Researcher: Which surface of this bacterial cold-shock protein does the nanobody cover?

Target: MSTGIVKWFNSTKGYGFIQPDDGSADVFLHISAVERAGMSNIGEGKKVSFDVERGRTGKTAAVNLTAL

Starting nanobody: QVQLVESGGGLVQAGGSLRLSCAVSGRTENIIYYGWFRQAPGKEREFVAGIYDIGGQTYVADSAKGRFTISRDNAKNSVYLQMDSLKPEDTALYYCAAIGPNGGPFGDEPEDYNYWGQGTQVTVSS

The two are predicted to dock like this:
């Protein structure tokens, strides 16, 4: 479980990034994770908790998102 | 609805450089991520480099780190792959690809991409 702040989210494009509180690299946030959390959008600066999924090349995406 | 046209391939000696271009046209407002893939004879397509449409964060495969650079020119709707220190094992058909709204989350696999170009051949002689 990680925490961070939504750096930006573009609902038209369907994605954005989270800036983790621990200073690690930005984590990709897809609109599907936002929708699973019961939201249709999420604003810049919103505090969130999430888990990190990691792709084969080291890219990361947020899952199990919760607004704090 | 989205067209991707690669150019810039050719024959080059080992140690040389090439710059591939991908001209992007059509309905591009929904594109999340652009990627370059390559396919050598008898091999599967493999990820080479990628860049997010917004924010410009880039990723480069380990086999190409330090040698290849992906970039984007928003004004020209183009994506570039600068390839330096080329090796014979870089010989392949290089594809530009793009992820739309229903694509995969990482862009690591060809199946994550919704749109593909026709490819441009890069041949590196020893």
């Amino acid at each position: 479980m990680s925490t961070g702040i939504v750096k930006w989210f573009n609902s038209t494009k369907g994605y954005g990034f989270i800036q983790p509180d621990d200073g690690s690299a930005d984590v990709f946030l897809h609109i599907s994770a936002v929708e699973r959390a019961g939201m249709s959008n999420i604003g810049e600066g919103k505090k969130v908790s999430f888990d990190v999924e990691r792709g084969r090349t080291g890219k990361t995406a947020a899952v199990n998102l919760t607004a704090l | 609805q989205v067209q991707l046209v690669e150019s810039g391939g050719g024959l080059v000696q080992a140690g040389g450089s090439l710059r591939l271009s991908c001209a992007v046209s059509g309905r591009t407002e929904n594109i999340i991520y652009y990627g370059w893939f390559r396919q050598a004879p008898g091999k599967e397509r493999e990820f080479v480099a990628g860049i997010y449409d917004i924010g410009g964060q880039t990723y480069v495969a380990d086999s190409a780190k330090g040698r290849f650079t992906i970039s984007r020119d928003n004004a020209k709707n183009s994506v570039y792959l600068q390839m330096d220190s080329l090796k014979p094992e870089d010989t392949a058909l290089y594809y530009c690809a793009a992820i739309g709204p229903n694509g995969g989350p990482f862009g690591d696999e060809p199946e994550d991409y919704n749109y593909w170009g026709q490819g441009t051949q890069v041949t590196v002689s020893s």

Modeller: It covers a strand face bearing the target's aromatic Trp8, Tyr15, Phe17 and Phe28, flanked by Lys13 and the stretch from Glu53 to Ala61. Numbering is sequential along each chain, with no antibody scheme. All structures and outcomes here are predictions, with no measured affinities behind them.

Researcher: What do the binder substitutions Thr28Asp, Ile32Tyr and Gln57Ile do?

Modeller: Ile32 rests on target Tyr15 and Phe28, while Thr28 grazes Lys13 and Gln57 grazes Phe17 and Asp26. The variant ranks about the same, so the start remains the running best. Tyr32 adds target His30, Ile57 meets Phe17, and Asp28 finds no lasting partner. Extra contact need not bring a gain.

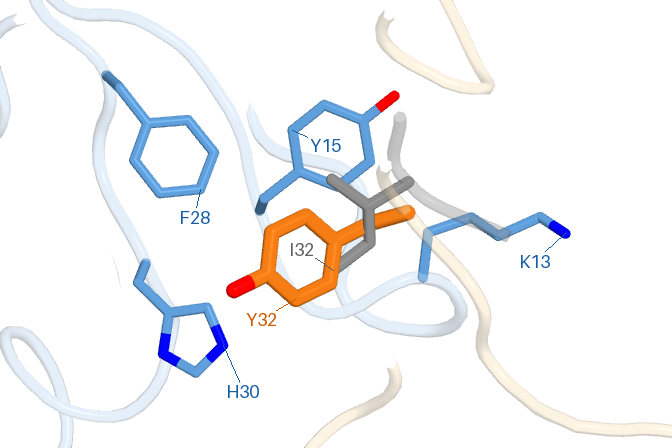
Ile32Tyr beside target Lys13, Tyr15, Phe28 and His30, with the old side chain gray, the new one orange and the target blue. Here and below, any dashes link polar atoms that lie close in one sampled model; the discussion ignores those that don't recur across predictions.

Researcher: And Asn30Arg, Pro105Leu and Phe106Ile?

Modeller: Asn30 skims target Thr12 and Lys13, and Pro105 skims Phe28. Phe106 lies across Glu53 to Gly55 and Lys59 to Ala61. This variant ranks better and becomes the running best. Arg30 lies along target Thr12 to Gly14, while Leu105 reaches His30 and bonds through its backbone to Lys59. Ile106 covers less surface but keeps its own backbone bond to Lys59. Closer fits at 30 and 105 may help, though the credit is shared.

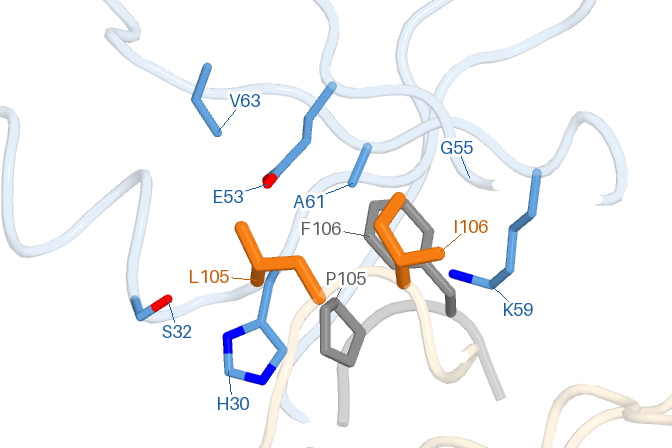
Phe106Ile and Pro105Leu with target residues including His30, Glu53, Lys59 and Ala61.

Researcher: What about Ile32Val, Tyr52Phe and Tyr59Ser?

Modeller: Ile32 now touches target Tyr15, Phe28 and His30. Tyr52 sits against Phe17 and Phe28 and hydrogen-bonds to Lys59, which binder Tyr59 also touches. The variant ranks lower and is dropped. No reliable pose emerges, but trimming two side chains and removing Tyr52's hydroxyl plausibly weakens the central patch.

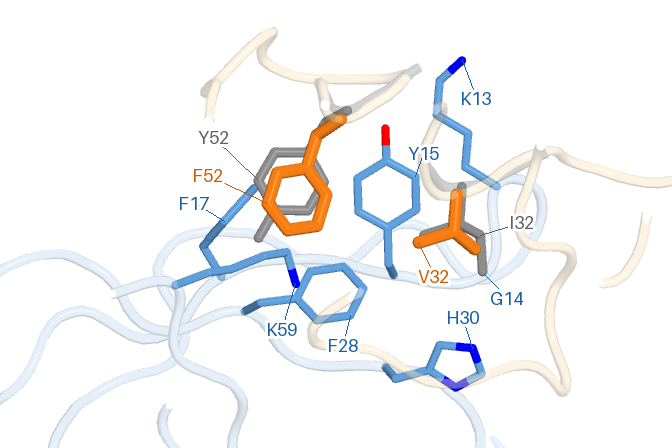
Tyr52Phe and Ile32Val laid onto the earlier pose, near target Tyr15, Phe17, Phe28 and Lys59.

Researcher: How do Tyr33Phe, Tyr52Trp and Pro101Ala fare?

Modeller: Both tyrosines touch target Lys59, and Pro101's backbone bonds to target His30. The calculation disfavors the variant, so the running best stands. Its placement is uncertain. Tryptophan may fit poorly at 52, but the other substitutions could equally be responsible.

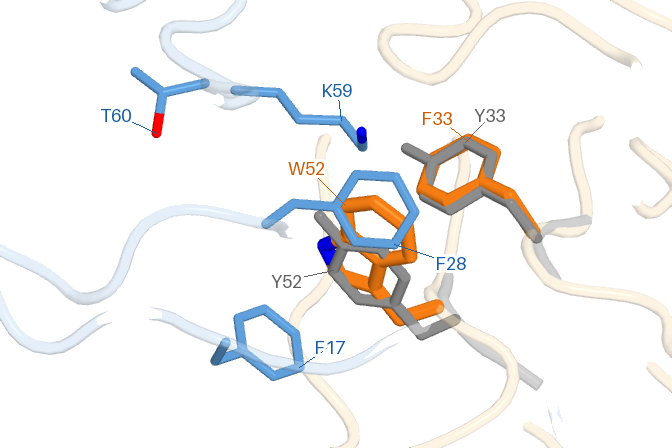
Tyr52Trp and Tyr33Phe laid onto the earlier pose, near target Phe17, Phe28, Lys59 and Thr60.

Researcher: What happens with Arg30Glu, Ile54Glu and Asp108Gln?

Modeller: Arg30 lines target Thr12 to Gly14, Ile54 nestles among Trp8, Lys13 and Tyr15, and Asp108 hydrogen-bonds with Arg56. Predicted affinity falls, and none is kept. Without a dependable pose, I can only suggest that burying a carboxylate against the target's aromatic rings is costly.

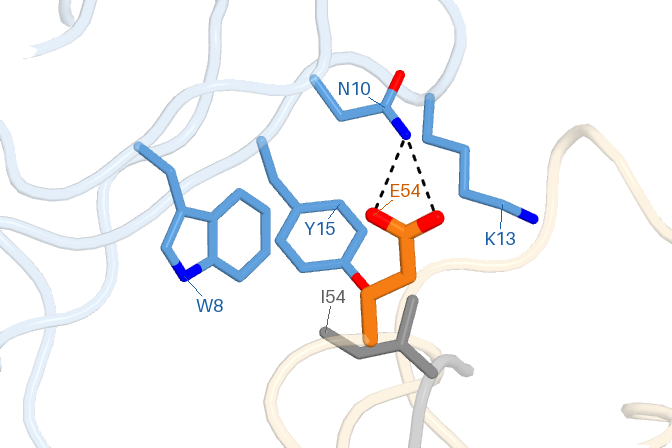
Ile54Glu beside target Trp8, Asn10, Lys13 and Tyr15.

Researcher: And Glu29Asp alone?

Modeller: Glu29 has no persistent partner in the running best. The variant ranks higher and takes its place. Asp29 restores a backbone hydrogen bond to target Lys13 seen in the starting design, although binder Arg30 and Ile32 lose some contact. The shorter side chain may let CDR1 settle where that bond can form.

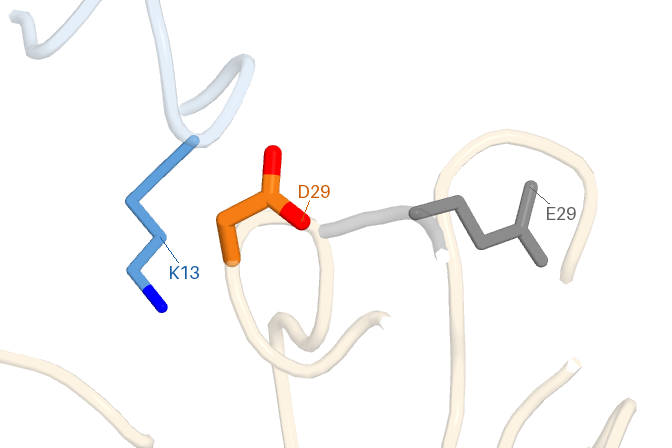
Glu29Asp beside target Lys13, with the old binder laid onto the new pose.

Researcher: What comes of Ile31Val with Tyr33Arg?

Modeller: Ile31 only brushes target Lys13, while Tyr33 leans on Lys59. The variant ranks far worse and is discarded. It has no trustworthy pose. Placing a positive charge beside the target lysine is a plausible cause, though Ile31Val may contribute.

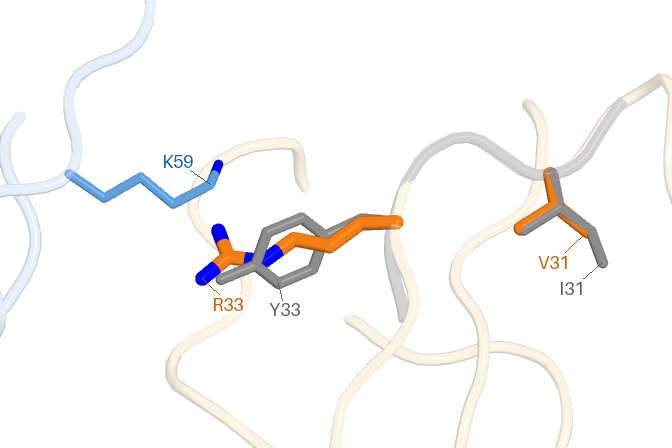
Tyr33Arg and Ile31Val laid onto the earlier pose, with target Lys59.

Researcher: And Leu105Val with Ile106Val?

Modeller: Leu105 touches target His30 and Ala61, and Ile106 touches Glu53 and Thr60. Predicted affinity falls sharply, so both original residues stay. The backbone bonds to Lys59 survive, but Val105 trades His30 for Phe28 and Val106 loses Thr60. The valines are probably too short to fill this site.

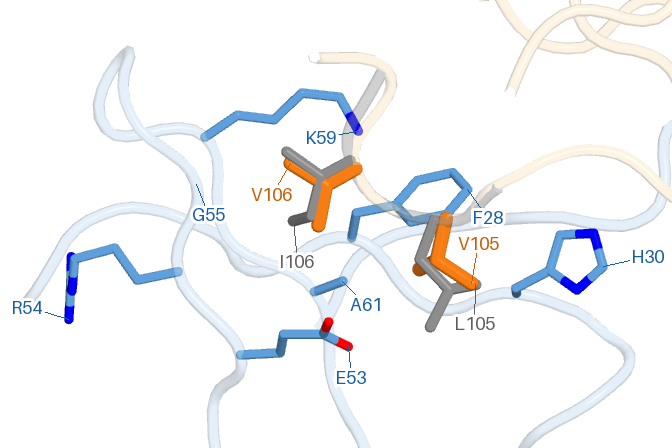
Leu105Val and Ile106Val with target residues including Phe28, His30, Glu53, Lys59 and Ala61.

Researcher: What do Ile32His and Tyr59Phe do?

Modeller: Ile32 contacts target Tyr15 and Phe28, and Tyr59 contacts Lys59. The calculation favors this variant, making it the running best. His32 keeps the same partners, and Phe59 adds target Gly58. Binder Asp53 swaps its Lys13 salt bridge for a hydrogen bond to Tyr15, while Ile54 and Pro101 lose backbone bonds. A less polar ring at 59 may sit more snugly, but the two substitutions cannot be separated here.

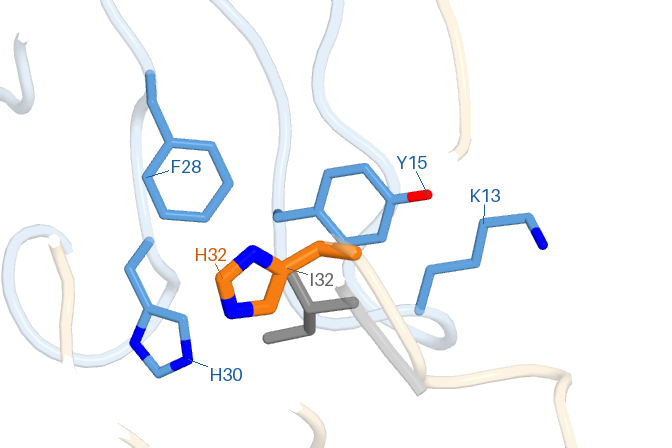
Ile32His among target Lys13, Tyr15, Phe28 and His30.

Researcher: What about Ile99Met and Gly100Asp?

Modeller: Neither original residue keeps contact with the target. The variant ranks worse and is set aside. The new residues make no lasting contact either, but binder Pro101 gains target Gly14 and His30, while Leu105 loses Ala61 and Asp53 its bond to Tyr15. That suggests an indirect effect on CDR3's shape.

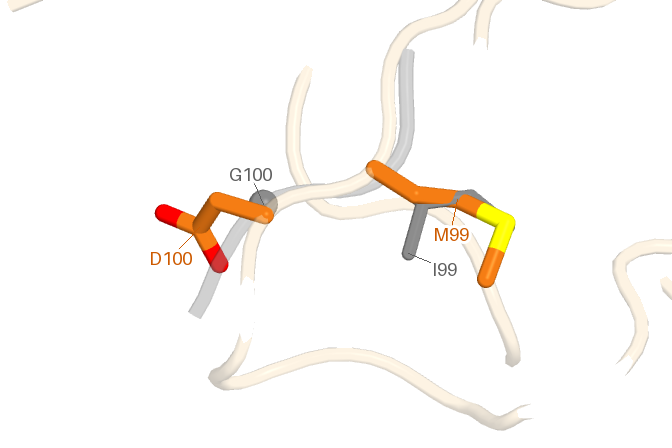
Ile99Met and Gly100Asp, with no target residue close enough to draw.

Researcher: And Tyr33Phe, Gln57Arg and Ile99Met?

Modeller: Of the original residues, only Tyr33 has a regular partner, target Lys59. Predicted affinity is essentially unchanged, as is the running best. Phe33 keeps that contact and Arg57 bonds to the backbone of target Asp26, but binder Asp29 loses its bond to Lys13. Gain and loss may cancel, and the hydroxyl at 33 looks dispensable.

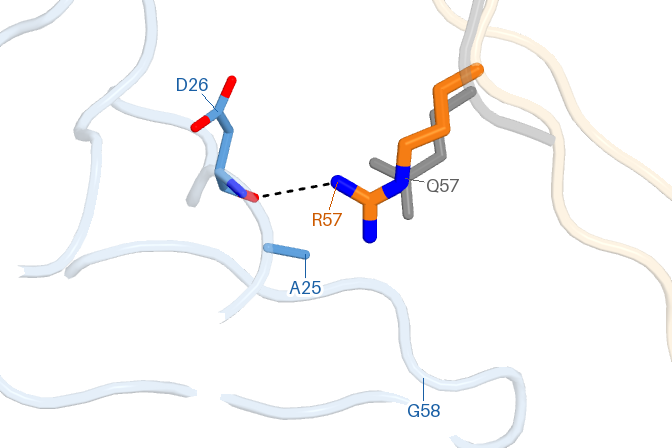
Gln57Arg near target Ala25, Asp26 and Gly58.

Researcher: How does Phe59His fare?

Modeller: Phe59 covers target Gly58 and Lys59. The variant ranks lower, so phenylalanine stays. His59 keeps only Lys59, and polar bonds regained elsewhere, including binder Asp53's salt bridge to Lys13, do not compensate. A smaller, more polar ring seems to suit this spot less.

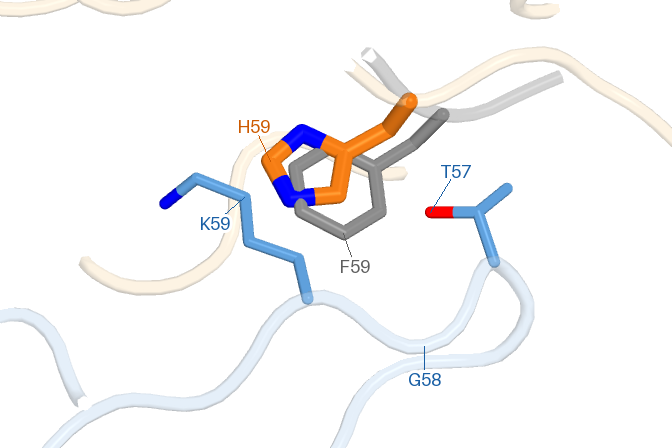
Phe59His beside target Thr57, Gly58 and Lys59.

Researcher: And Phe59Ile?

Modeller: This replaces the same ring over target Gly58 and Lys59. The calculation strongly disfavors it, and it is dropped. Ile59 touches Thr57 and Lys59 but misses Gly58. Hydrophobicity alone appears insufficient: a flat ring can probably lie against glycine's exposed backbone as a branched chain cannot.

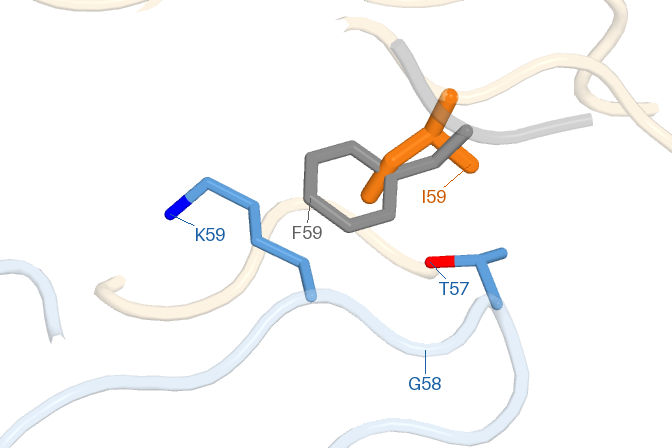
Phe59Ile beside target Thr57, Gly58 and Lys59.

Researcher: What happens with Leu105Pro and Ile106Leu?

Modeller: Leu105 spans target His30 and Ala61, with Ile106 against Glu53 and Thr60. The variant ranks far lower and is not kept. Pro105 retains the backbone bond to Lys59 but loses both side-chain partners, while Leu106 adds Arg54 and Gly55. The lost leucine at 105 may matter most, though neither substitution is isolated.

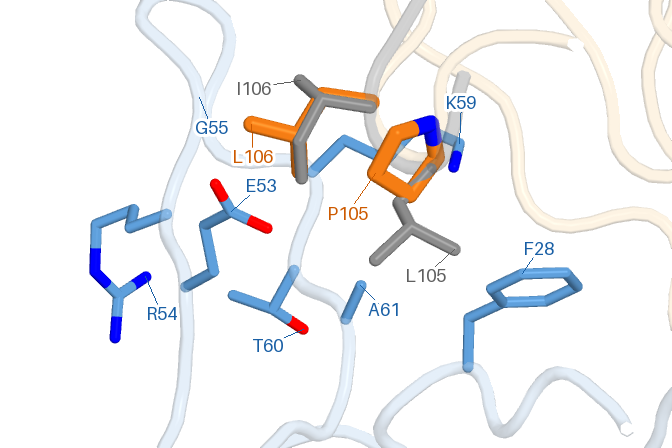
Ile106Leu and Leu105Pro with target Phe28, Glu53 to Gly55 and Lys59 to Ala61.

Researcher: And Tyr33Phe, Ile99Met and Gly100Asp together?

Modeller: Tyr33 lies against target Lys59, and the other two lack regular partners. Predicted affinity falls, leaving the running best in place. Phe33 holds its contact, Asp100 grazes target His30, and binder Pro101 again gains Gly14 and His30. Since the first two substitutions make no net difference alongside Gln57Arg, suspicion falls on Gly100Asp. The loop may need glycine's flexibility.

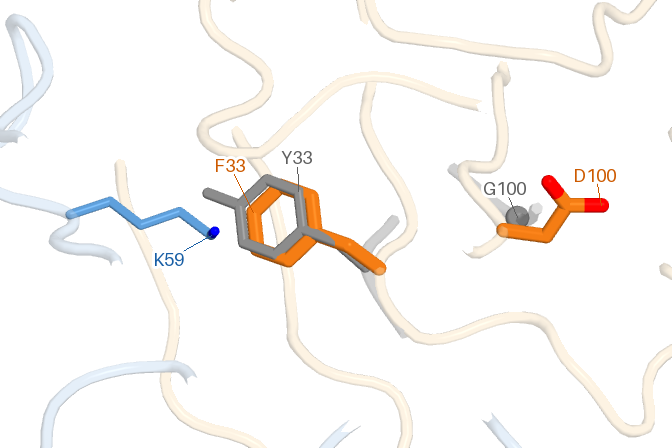
Tyr33Phe and Gly100Asp, with target Lys59.

Researcher: What does Asp108Tyr do?

Modeller: Asp108 touches target Gly55 and Arg56 and hydrogen-bonds with the latter. The variant ranks worse, so aspartate remains. Tyr108 rests against Arg56 and Thr57 without those bonds, and binder Glu109 loses its salt bridge to Arg56. This basic loop seems to prefer a small acidic partner.

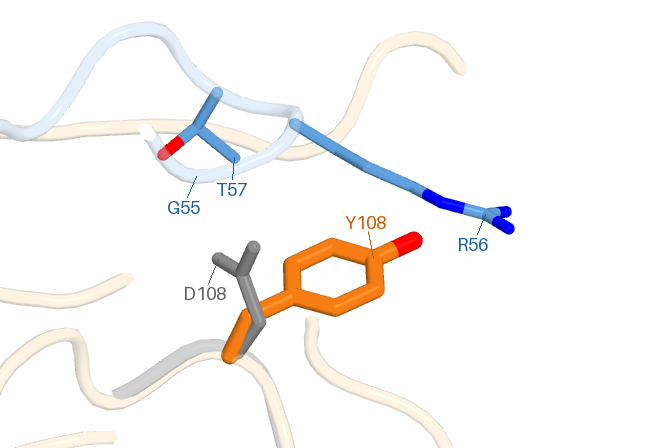
Asp108Tyr beside target Gly55, Arg56 and Thr57.

Researcher: And Arg30Gly with Ile106Phe?

Modeller: Arg30 bonds to the backbone of target Thr12 and lies along Lys13, while Ile106 meets Glu53 and Thr60. The variant is heavily disfavored by the calculation and is dropped. Gly30 hardly reaches Lys13, and binder Asp29 and Tyr52 lose hydrogen bonds to Lys13 and Lys59 respectively. Phe106 covers more surface, adding Arg54, Gly55 and Ala61. A loosened CDR1 or an oversized ring at 106 could explain the loss.

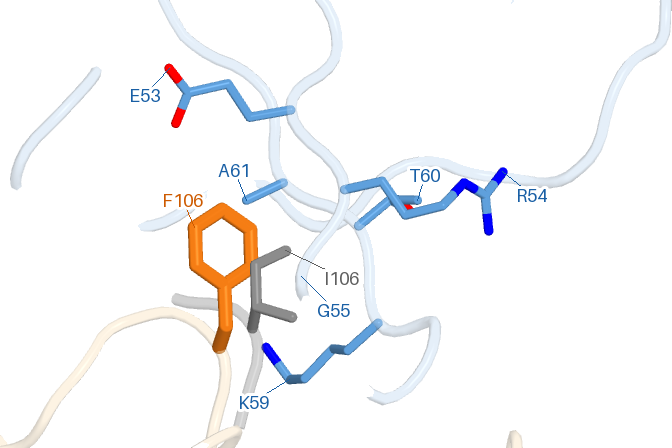
Ile106Phe against target Glu53 to Gly55 and Lys59 to Ala61.

Researcher: Which design comes out best overall?

Modeller: The one carrying Glu29Asp, Asn30Arg, Ile32His, Tyr59Phe, Pro105Leu and Phe106Ile. It ranks far better than the start, and its interface is predicted with confidence.

Final nanobody: QVQLVESGGGLVQAGGSLRLSCAVSGRTDRIHYYGWFRQAPGKEREFVAGIYDIGGQTFVADSAKGRFTISRDNAKNSVYLQMDSLKPEDTALYYCAAIGPNGGLIGDEPEDYNYWGQGTQVTVSS

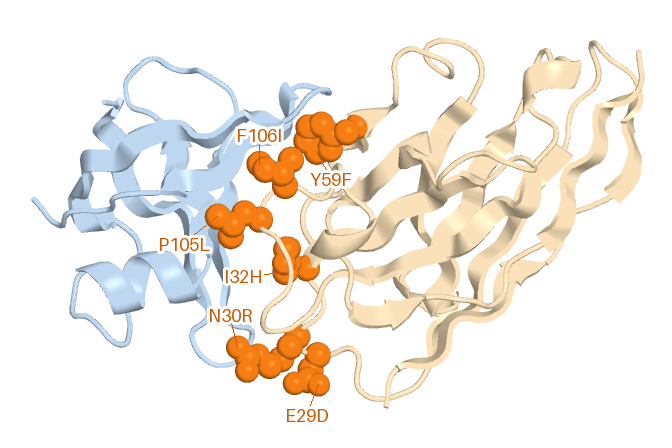
The final complex, with the target pale blue, the binder pale orange and side chains that differ from the start as orange spheres.

Researcher: What does this target want from a binder?

Modeller: The predictions favor covering its aromatic face with binder His32, Tyr52 and Ile54, and surrounding target Lys59 with rings at 33, 52 and 59. Phenylalanine does best at 59, where it also covers target Gly58. In CDR1, they favor Asp29 and the long Arg30 beside target Thr12 and Lys13. In CDR3, they favor the aliphatic pair Leu105 and Ile106, with acidic Asp108 and Glu109 facing target Arg56.

Single substitutions argue against histidine or isoleucine at 59 and tyrosine at 108. Combined ones caution, less conclusively, against shrinking 105 and 106, replacing Arg30, Tyr52 or Gly100, and putting arginine at 33 or glutamate at 54. Well-fitted side chains appear to matter more than simply adding contacts.